Engineer: A tryptophan sits on a strand at this site on rat mucosal addressin cell adhesion molecule 1. The target is its Ig-like domain: PSTPLSSEGPCYPEIHQNPEADWELLCEASCGSGVTVHWTLAPGDLAAYHKREAGAQAWLSVLPLGPIPEGWFQCRMDPGGQVTSLYVTG

The starting nanobody, numbered sequentially rather than by an antibody scheme, is: QVQLVESGGGLVQAGGSLRLSCAVSGRTSSIYAMGWFRQAPGKEREFVATILWSGGSTLYADSVKGRFTISRDTAKNMVFLQMNSLKIEDTALYYCAVDRLPSDGLISVSFGYDYWGQGTQVTVSS

A model of the two together, with the target as the first chain:
Amino acid sequence: PSTPLSSEGPCYPEIHQNPEADWELLCEASCGSGVTVHWTLAPGDLAAYHKREAGAQAWLSVLPLGPIPEGWFQCRMDPGGQVTSLYVTG
Amino acid sequence: QVQLVESGGGLVQAGGSLRLSCAVSGRTSSIYAMGWFRQAPGKEREFVATILWSGGSTLYADSVKGRFTISRDTAKNMVFLQMNSLKIEDTALYYCAVDRLPSDGLISVSFGYDYWGQGTQVTVSS
């Protein structure tokens, strides 16, 4: 049988930071079928961020433009409700 | 290969307390974060708490904030969940999970909980 990325747990989304675009985070699910991802937590007020969601990918950036603030970010995959968290350092 | 073993579950009356433990063994040199999740019958697994292995920063689900405390012992590769003021809705199978460091030297950061324990049952009665 195929070797999965995780041997026991459910599919989880992944959070990526592009080093040449340190103002933007990507949440992406590369597993699961028919899933969507959504940003659910960011330092301060999530409403102060620009979000772009398209199926299994979701992007998050700061408005007005500036560095991603230090703290916890969280992304949720639906259906399933799995979340992944990233602590960004300043 | 990493193995996780949870312990400390049991039956407790509402308002009571329990402390869960999770021991991590095997290849443990790359732990980034550890977390607790729970799954009640007929429901999907939900996030409870996570702790950053370096520095100890914590994050909690809103439903447990103020009642649960996650902590870790990096020397023993253990993580704990202190559960106070327990409610009937906290009844669930509680899982420990580990998120390992992303690949060295790469520019992107990618997190997913790679390994899970088999769970420890917490049952809160009225």
């Amino acid at each position: 049988p195929s070797t999965p990325l995780s041997s026991e747990g459910p599919c989880y989304p992944e959070i990526h930071q592009n080093p040449e675009a340190d103002w933007e985070l990507l949440c992406e699910a590369s597993c699961g079928s028919g899933v969507t991802v959504h940003w659910t937590l960011a330092p301060g007020d999530l409403a102060a961020y620009h979000k772009r969601e398209a199926g299994a990918q979701a992007w998050l950036s700061v408005l007005p433009l500036g560095p991603i603030p230090e703290g916890w970010f969280q992304c949720r995959m639906d259906p399933g409700g799995q979340v992944t968290s990233l602590y960004v350092t300043g | 290969q990493v193995q996780l073993v949870e312990s400390g579950g049991g039956l407790v009356q509402a308002g009571g307390s329990l402390r869960l433990s999770c021991a991590v063994s095997g290849r443990t040199s790359s732990i980034y974060a550890m977390g607790w999740f729970r799954q009640a019958p007929g429901k999907e697994r939900e996030f409870v708490a996570t702790i950053l292995w370096s520095g100890g920063s914590t994050l909690y689900a809103d439903s447990v904030k103020g009642r649960f405390t996650i902590s870790r012992d990096t020397a023993k590769n253990m993580v704990f969940l202190q559960m106070n003021s327990l409610k009937i809705e906290d009844t669930a199978l509680y899982y420990c999970a580990v998120d390992r460091l992303p690949s060295d030297g790469l520019i992107s950061v990618s997190f997913g909980y790679d390994y899970w324990g088999q769970g420890t049952q917490v049952t809160v009665s009225s």

Analyst: That tryptophan is target W72, which meets the binder's CDR2, while CDR3 reaches target I15 and L86. Every structure and verdict on binding here is computed, not measured.

Engineer: What does T50I do? In CDR2, T50 rests against target W72.

Analyst: It is expected to help and becomes the incumbent, the design to beat. I50 keeps W72 and adds target S85, probably because a larger nonpolar side chain fills the space beside the ring.

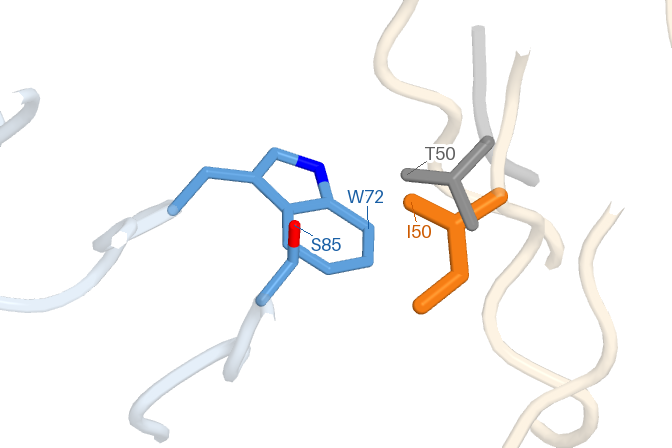
T50I beside target W72 and S85, with the old side chain gray, the new one orange and target residues blue. Each close-up shows one of several predicted models, with close polar atoms joined by dashes; only those that persist from model to model count as bonds in the text.

Engineer: And I50T with F111I? In CDR3, F111 touches target L86 and forms a backbone hydrogen bond with target I15.

Analyst: The mutant comes out far behind in the prediction, with no reliable pose. The starting design docks with T50, so losing the phenylalanine is the likely cause.

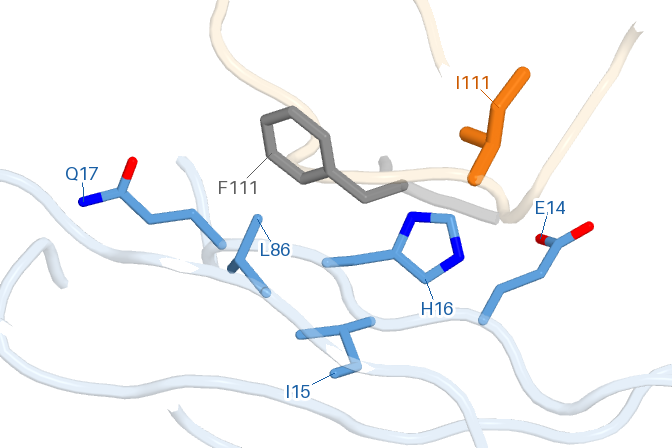
F111I near target I15 and L86.

Engineer: What about L59W with S110Y? CDR2's L59 contacts target L41, W72 and Q74, and CDR3's S110 contacts target H16.

Analyst: They are predicted to diminish binding sharply, leaving no dependable pose. Either large ring might crowd the interface.

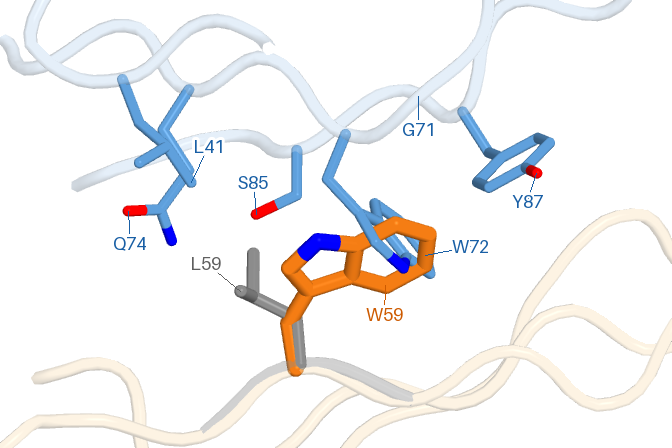
L59W overlaid on the earlier pose, near target L41, W72 and Q74.

Engineer: How does S57D fare? This CDR2 serine lies against target W72 and Y87.

Analyst: It is expected to hurt. D57 keeps only Y87, although binder Y113 gains target Y12. A carboxylate may be poorly suited to these aromatic surroundings.

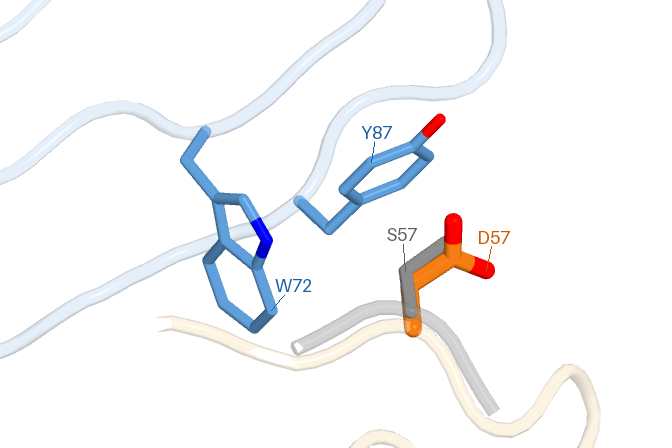
S57D with target W72 and Y87.

Engineer: Take I50N with L59I. Both original residues touch target W72.

Analyst: The pair is predicted to destabilize the complex severely, and no convincing pose emerges. Added polarity at 50 or altered branching at 59 could spoil packing around the tryptophan.

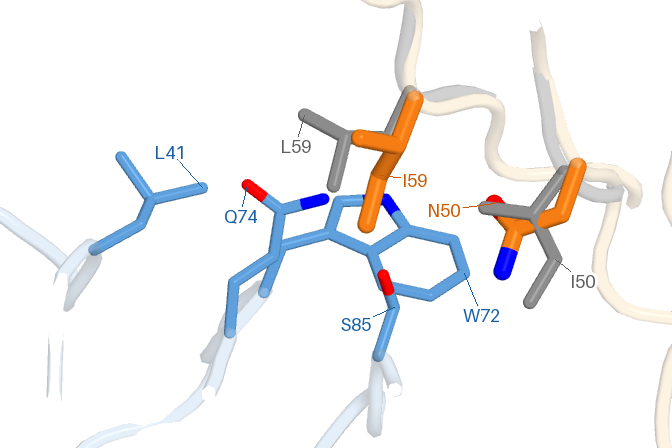
I50N and L59I overlaid on the earlier pose, around target W72.

Engineer: In CDR3, what of S108R with V109T? S108 touches target N18, and V109 pairs backbone to backbone with target Q17.

Analyst: This mutant falls far behind in the prediction. With no trustworthy pose, the contacts cannot say which substitution matters.

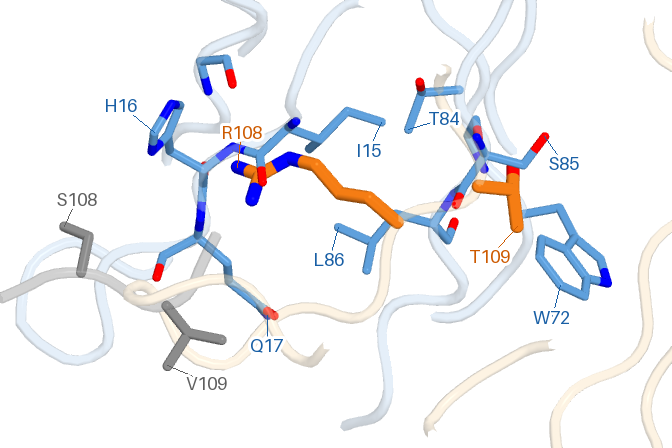
S108R and V109T overlaid on the earlier pose, with target I15, H16 and Q17.

Engineer: And S108G with Y115I? Unlike S108, CDR3's Y115 has no consistent target contact.

Analyst: They are expected to hurt badly, and the docking is uncertain. Glycine might loosen the loop, or the tyrosine might support its shape.

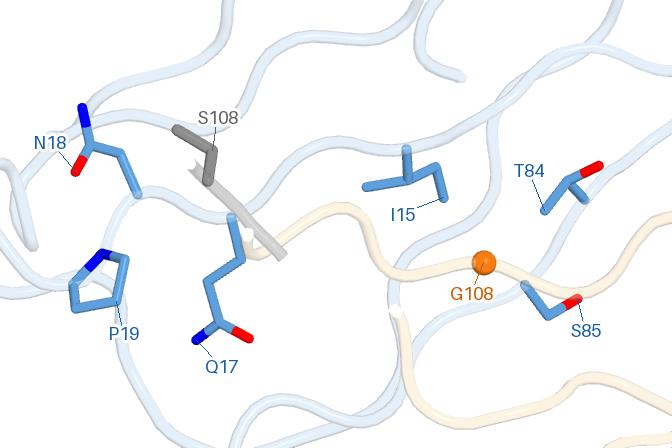
S108G overlaid on the earlier pose, near target Q17, N18 and P19.

Engineer: Suppose L59W comes with D114E. L59 sits against target L41, W72 and Q74, while CDR3's D114 makes no lasting contact.

Analyst: Binding is predicted to diminish greatly, without a reliable pose. Both L59W mutants behave this way, suggesting too little room for tryptophan, though neither tests it alone.

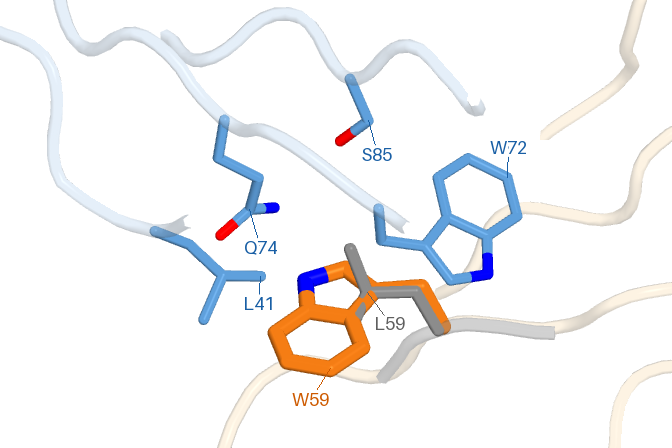
L59W overlaid on the earlier pose, beside target L41, W72, Q74 and S85.

Engineer: What happens with Y32A? This CDR1 tyrosine touches target L86 and hydrogen-bonds to the backbone of target Y87.

Analyst: It is predicted to destabilize the complex. A32 holds neither contact and the pose moves. Binder I107 gains target T89, but binder I50, S57 and S108 lose target S85, W72 and N18, respectively. The tyrosine probably helps position the whole nanobody.

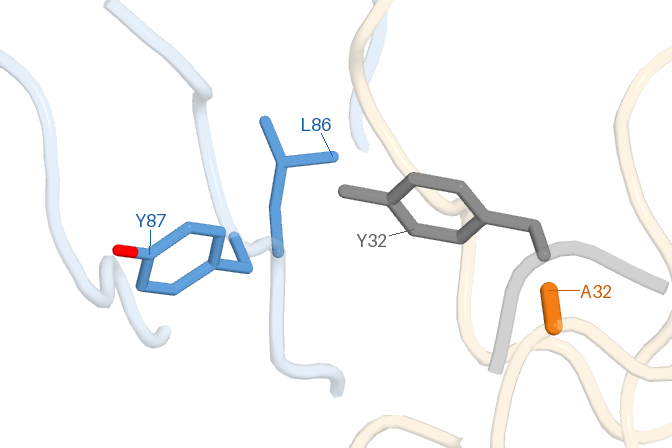
Y32A with target L86 and Y87.

Engineer: How about L52R with S57T? Both CDR2 residues lean on target W72 and Y87.

Analyst: The mutant comes out far behind in the prediction, with no credible pose. A long charged side chain or an extra methyl may fit poorly against those rings.

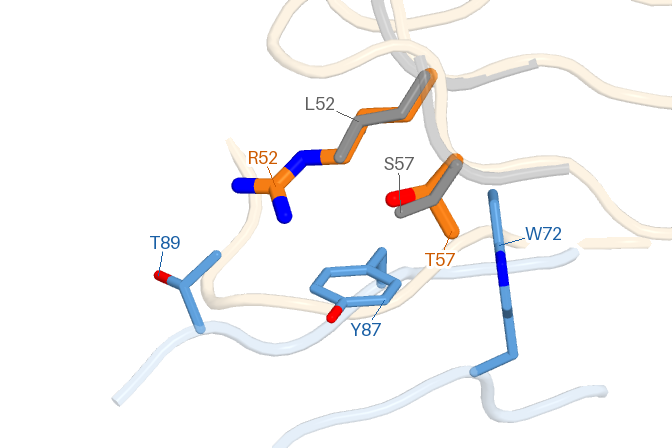
L52R and S57T overlaid on the earlier pose, near target W72 and Y87.

Engineer: And L52V with S108V, replacing contacts with target W72 and Y87 at 52 and target N18 at 108?

Analyst: They are predicted to boost binding, and both enter the incumbent. V52 retains both rings, and V108 adds target H16 to N18, while binder S110 stops packing against H16. Compact nonpolar side chains may fit well here, but the credit cannot be divided.

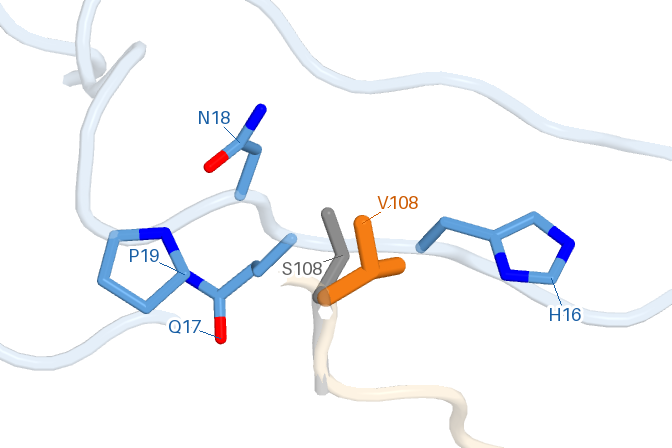
S108V with target H16 and N18.

Engineer: From there, what about S57N with V108L? S57 meets target W72 and Y87, and V108 meets target H16 and N18.

Analyst: The prediction is about level, so the incumbent stays. N57 keeps both rings and hydrogen-bonds to Y87. L108 instead touches target V88 and pairs with target Q17's backbone, while binder S110 gains target I15 and L86. The rearrangement seems to be an even trade.

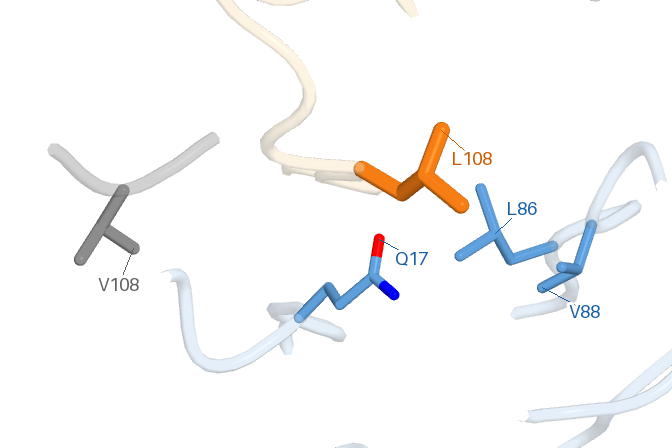
V108L with target Q17, L86 and V88, the old binder overlaid on the new pose.

Engineer: Consider S110F with Y113V. In the incumbent, S110 hydrogen-bonds to target H16, and CDR3's Y113 lies against target Y12 and T84.

Analyst: They are expected to hurt greatly. F110 only grazes target T84 and S85, and V113 has no stable contact. The binder shifts, with Y32 losing target L86, I50 losing S85 and L59 losing Q74. Disturbing CDR3 apparently unsettles the other loops.

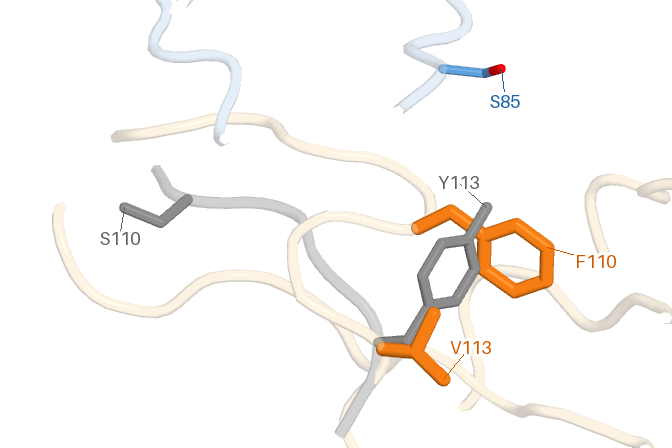
S110F and Y113V with target S85, the old binder overlaid on the new pose.

Engineer: And S110Q with Y115K, replacing that hydrogen-bond partner of target H16 and a tyrosine with no regular contact?

Analyst: This mutant comes out behind in the prediction. Q110 merely brushes target E14, I15 and H16, and K115 finds no steady partner. Binder I50 and L59 lose target S85 and Q74, suggesting a looser fit.

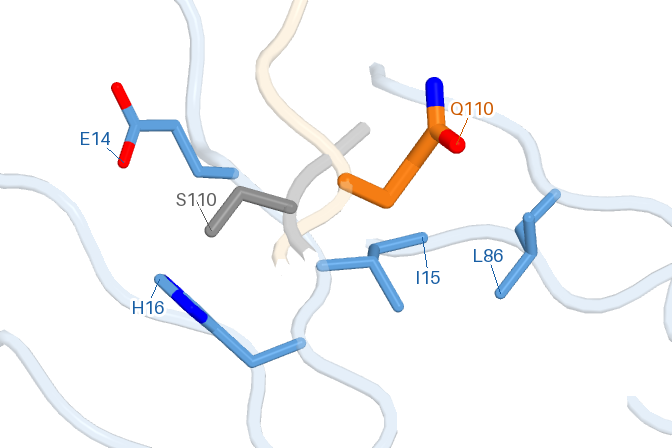
S110Q near target E14, I15 and H16.

Engineer: What of S110N with F111L? S110 bonds to target H16, and F111 engages target I15 and L86.

Analyst: They are predicted to destabilize the complex markedly. N110 takes over the I15 backbone bond and touches I15 and L86, while L111 scarcely reaches target E14. The loop seems to slip by one residue, perhaps for lack of the phenylalanine.

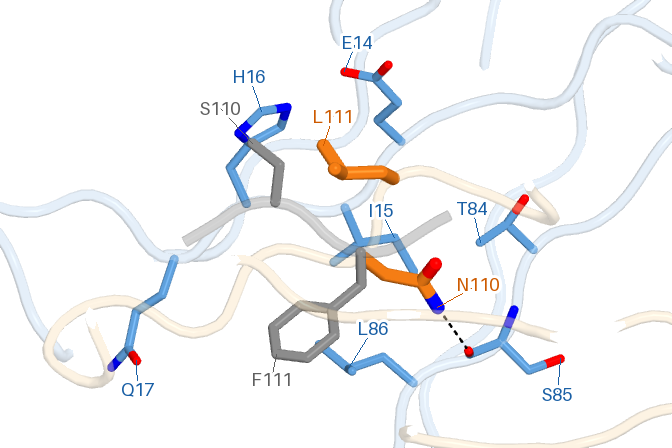
S110N and F111L with target E14, I15 and L86.

Engineer: How do V109K and S110R fare? V109 pairs with target Q17's backbone, and S110 bonds to target H16.

Analyst: They are predicted to boost binding greatly, giving a new incumbent. K109 preserves the backbone bond and R110 rests against H16. Binder I107 gains target P19 and E20, and binder F111 adds packing on target I15. Positive charge may suit the nearby target E14 and E20, but no salt bridge appears, and neither substitution is tested alone.

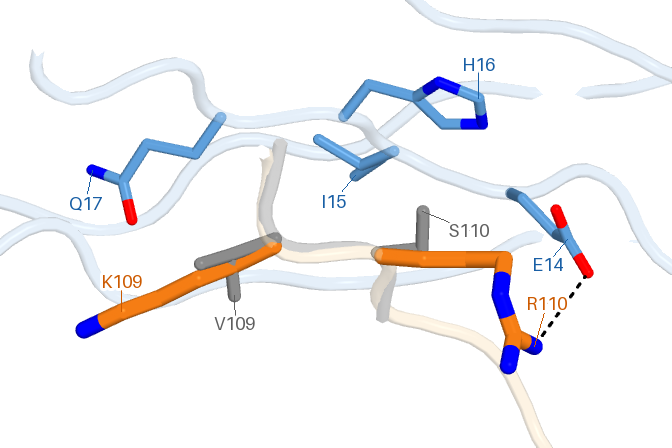
V109K and S110R along target E14, I15, H16 and Q17.

Engineer: What about T58W with V108F? CDR2's T58 hydrogen-bonds through its backbone to target W72, and V108 touches target H16 and N18.

Analyst: The mutant comes out far behind in the prediction. W58 keeps the bond, and F108 trades H16 for target Q17. Binder S57 loses W72, L59 loses target Q74, and F111 loses its packing on target I15. The added bulk may pry the surfaces apart.

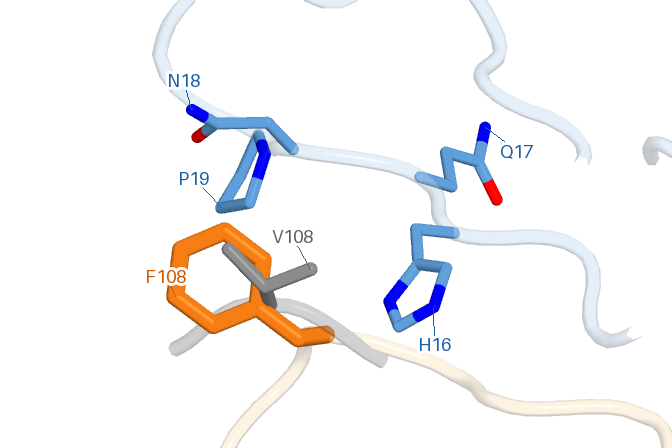
V108F with target H16, Q17 and N18.

Engineer: And V108Y with Y113S? V108 contacts target H16 and N18, and Y113 contacts target Y12 and T84.

Analyst: They are expected to hurt severely, with no dependable pose. Crowding at 108 or losing the ring at 113 could be responsible.

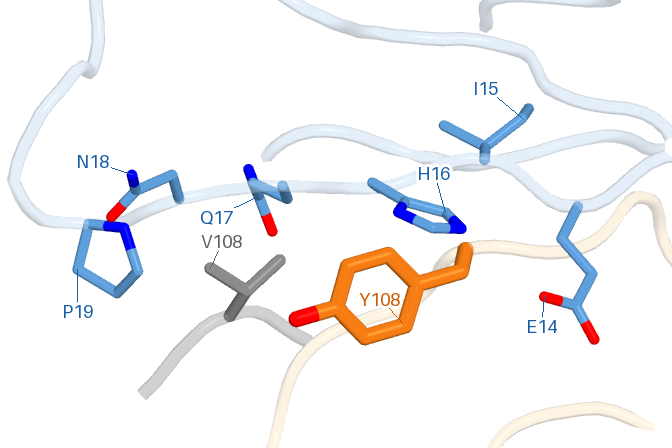
V108Y overlaid on the earlier pose, near target H16, Q17 and N18.

Engineer: Which design is best overall?

Analyst: The one carrying T50I, L52V, S108V, V109K and S110R. It comes out far ahead of the start in the prediction, with a confidently modelled interface: QVQLVESGGGLVQAGGSLRLSCAVSGRTSSIYAMGWFRQAPGKEREFVAIIVWSGGSTLYADSVKGRFTISRDTAKNMVFLQMNSLKIEDTALYYCAVDRLPSDGLIVKRFGYDYWGQGTQVTVSS

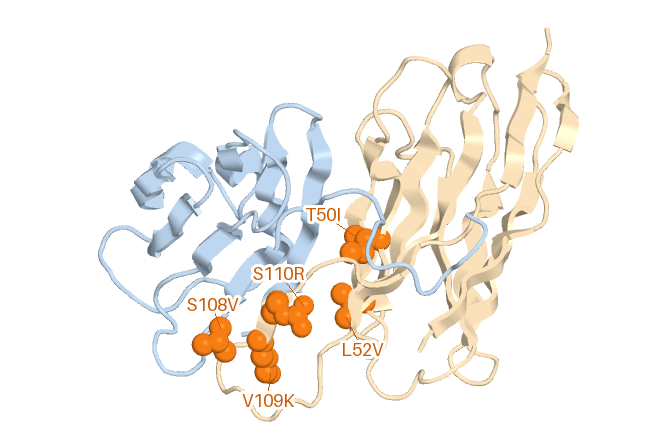
The final complex, with the target pale blue, the binder pale orange and side chains that differ from the start as orange spheres.

Engineer: So what does this target want from a binder?

Analyst: Around target W72, the predictions favor modest nonpolar side chains at binder 50, 52 and 59, with a neutral polar one at 57. They favor keeping binder Y32 and F111 against target L86, and probably Y113 beside target Y12, which framework F37 and W116 also contact. Along target I15 to N18, they favor CDR3 backbone pairing, valine at 108, and K109 together with R110.

They disfavor aspartate at 57 and stripping the ring from 32 or 111. Large rings at 58, 59, 108 and 110 also look risky, though that evidence comes entirely from paired substitutions.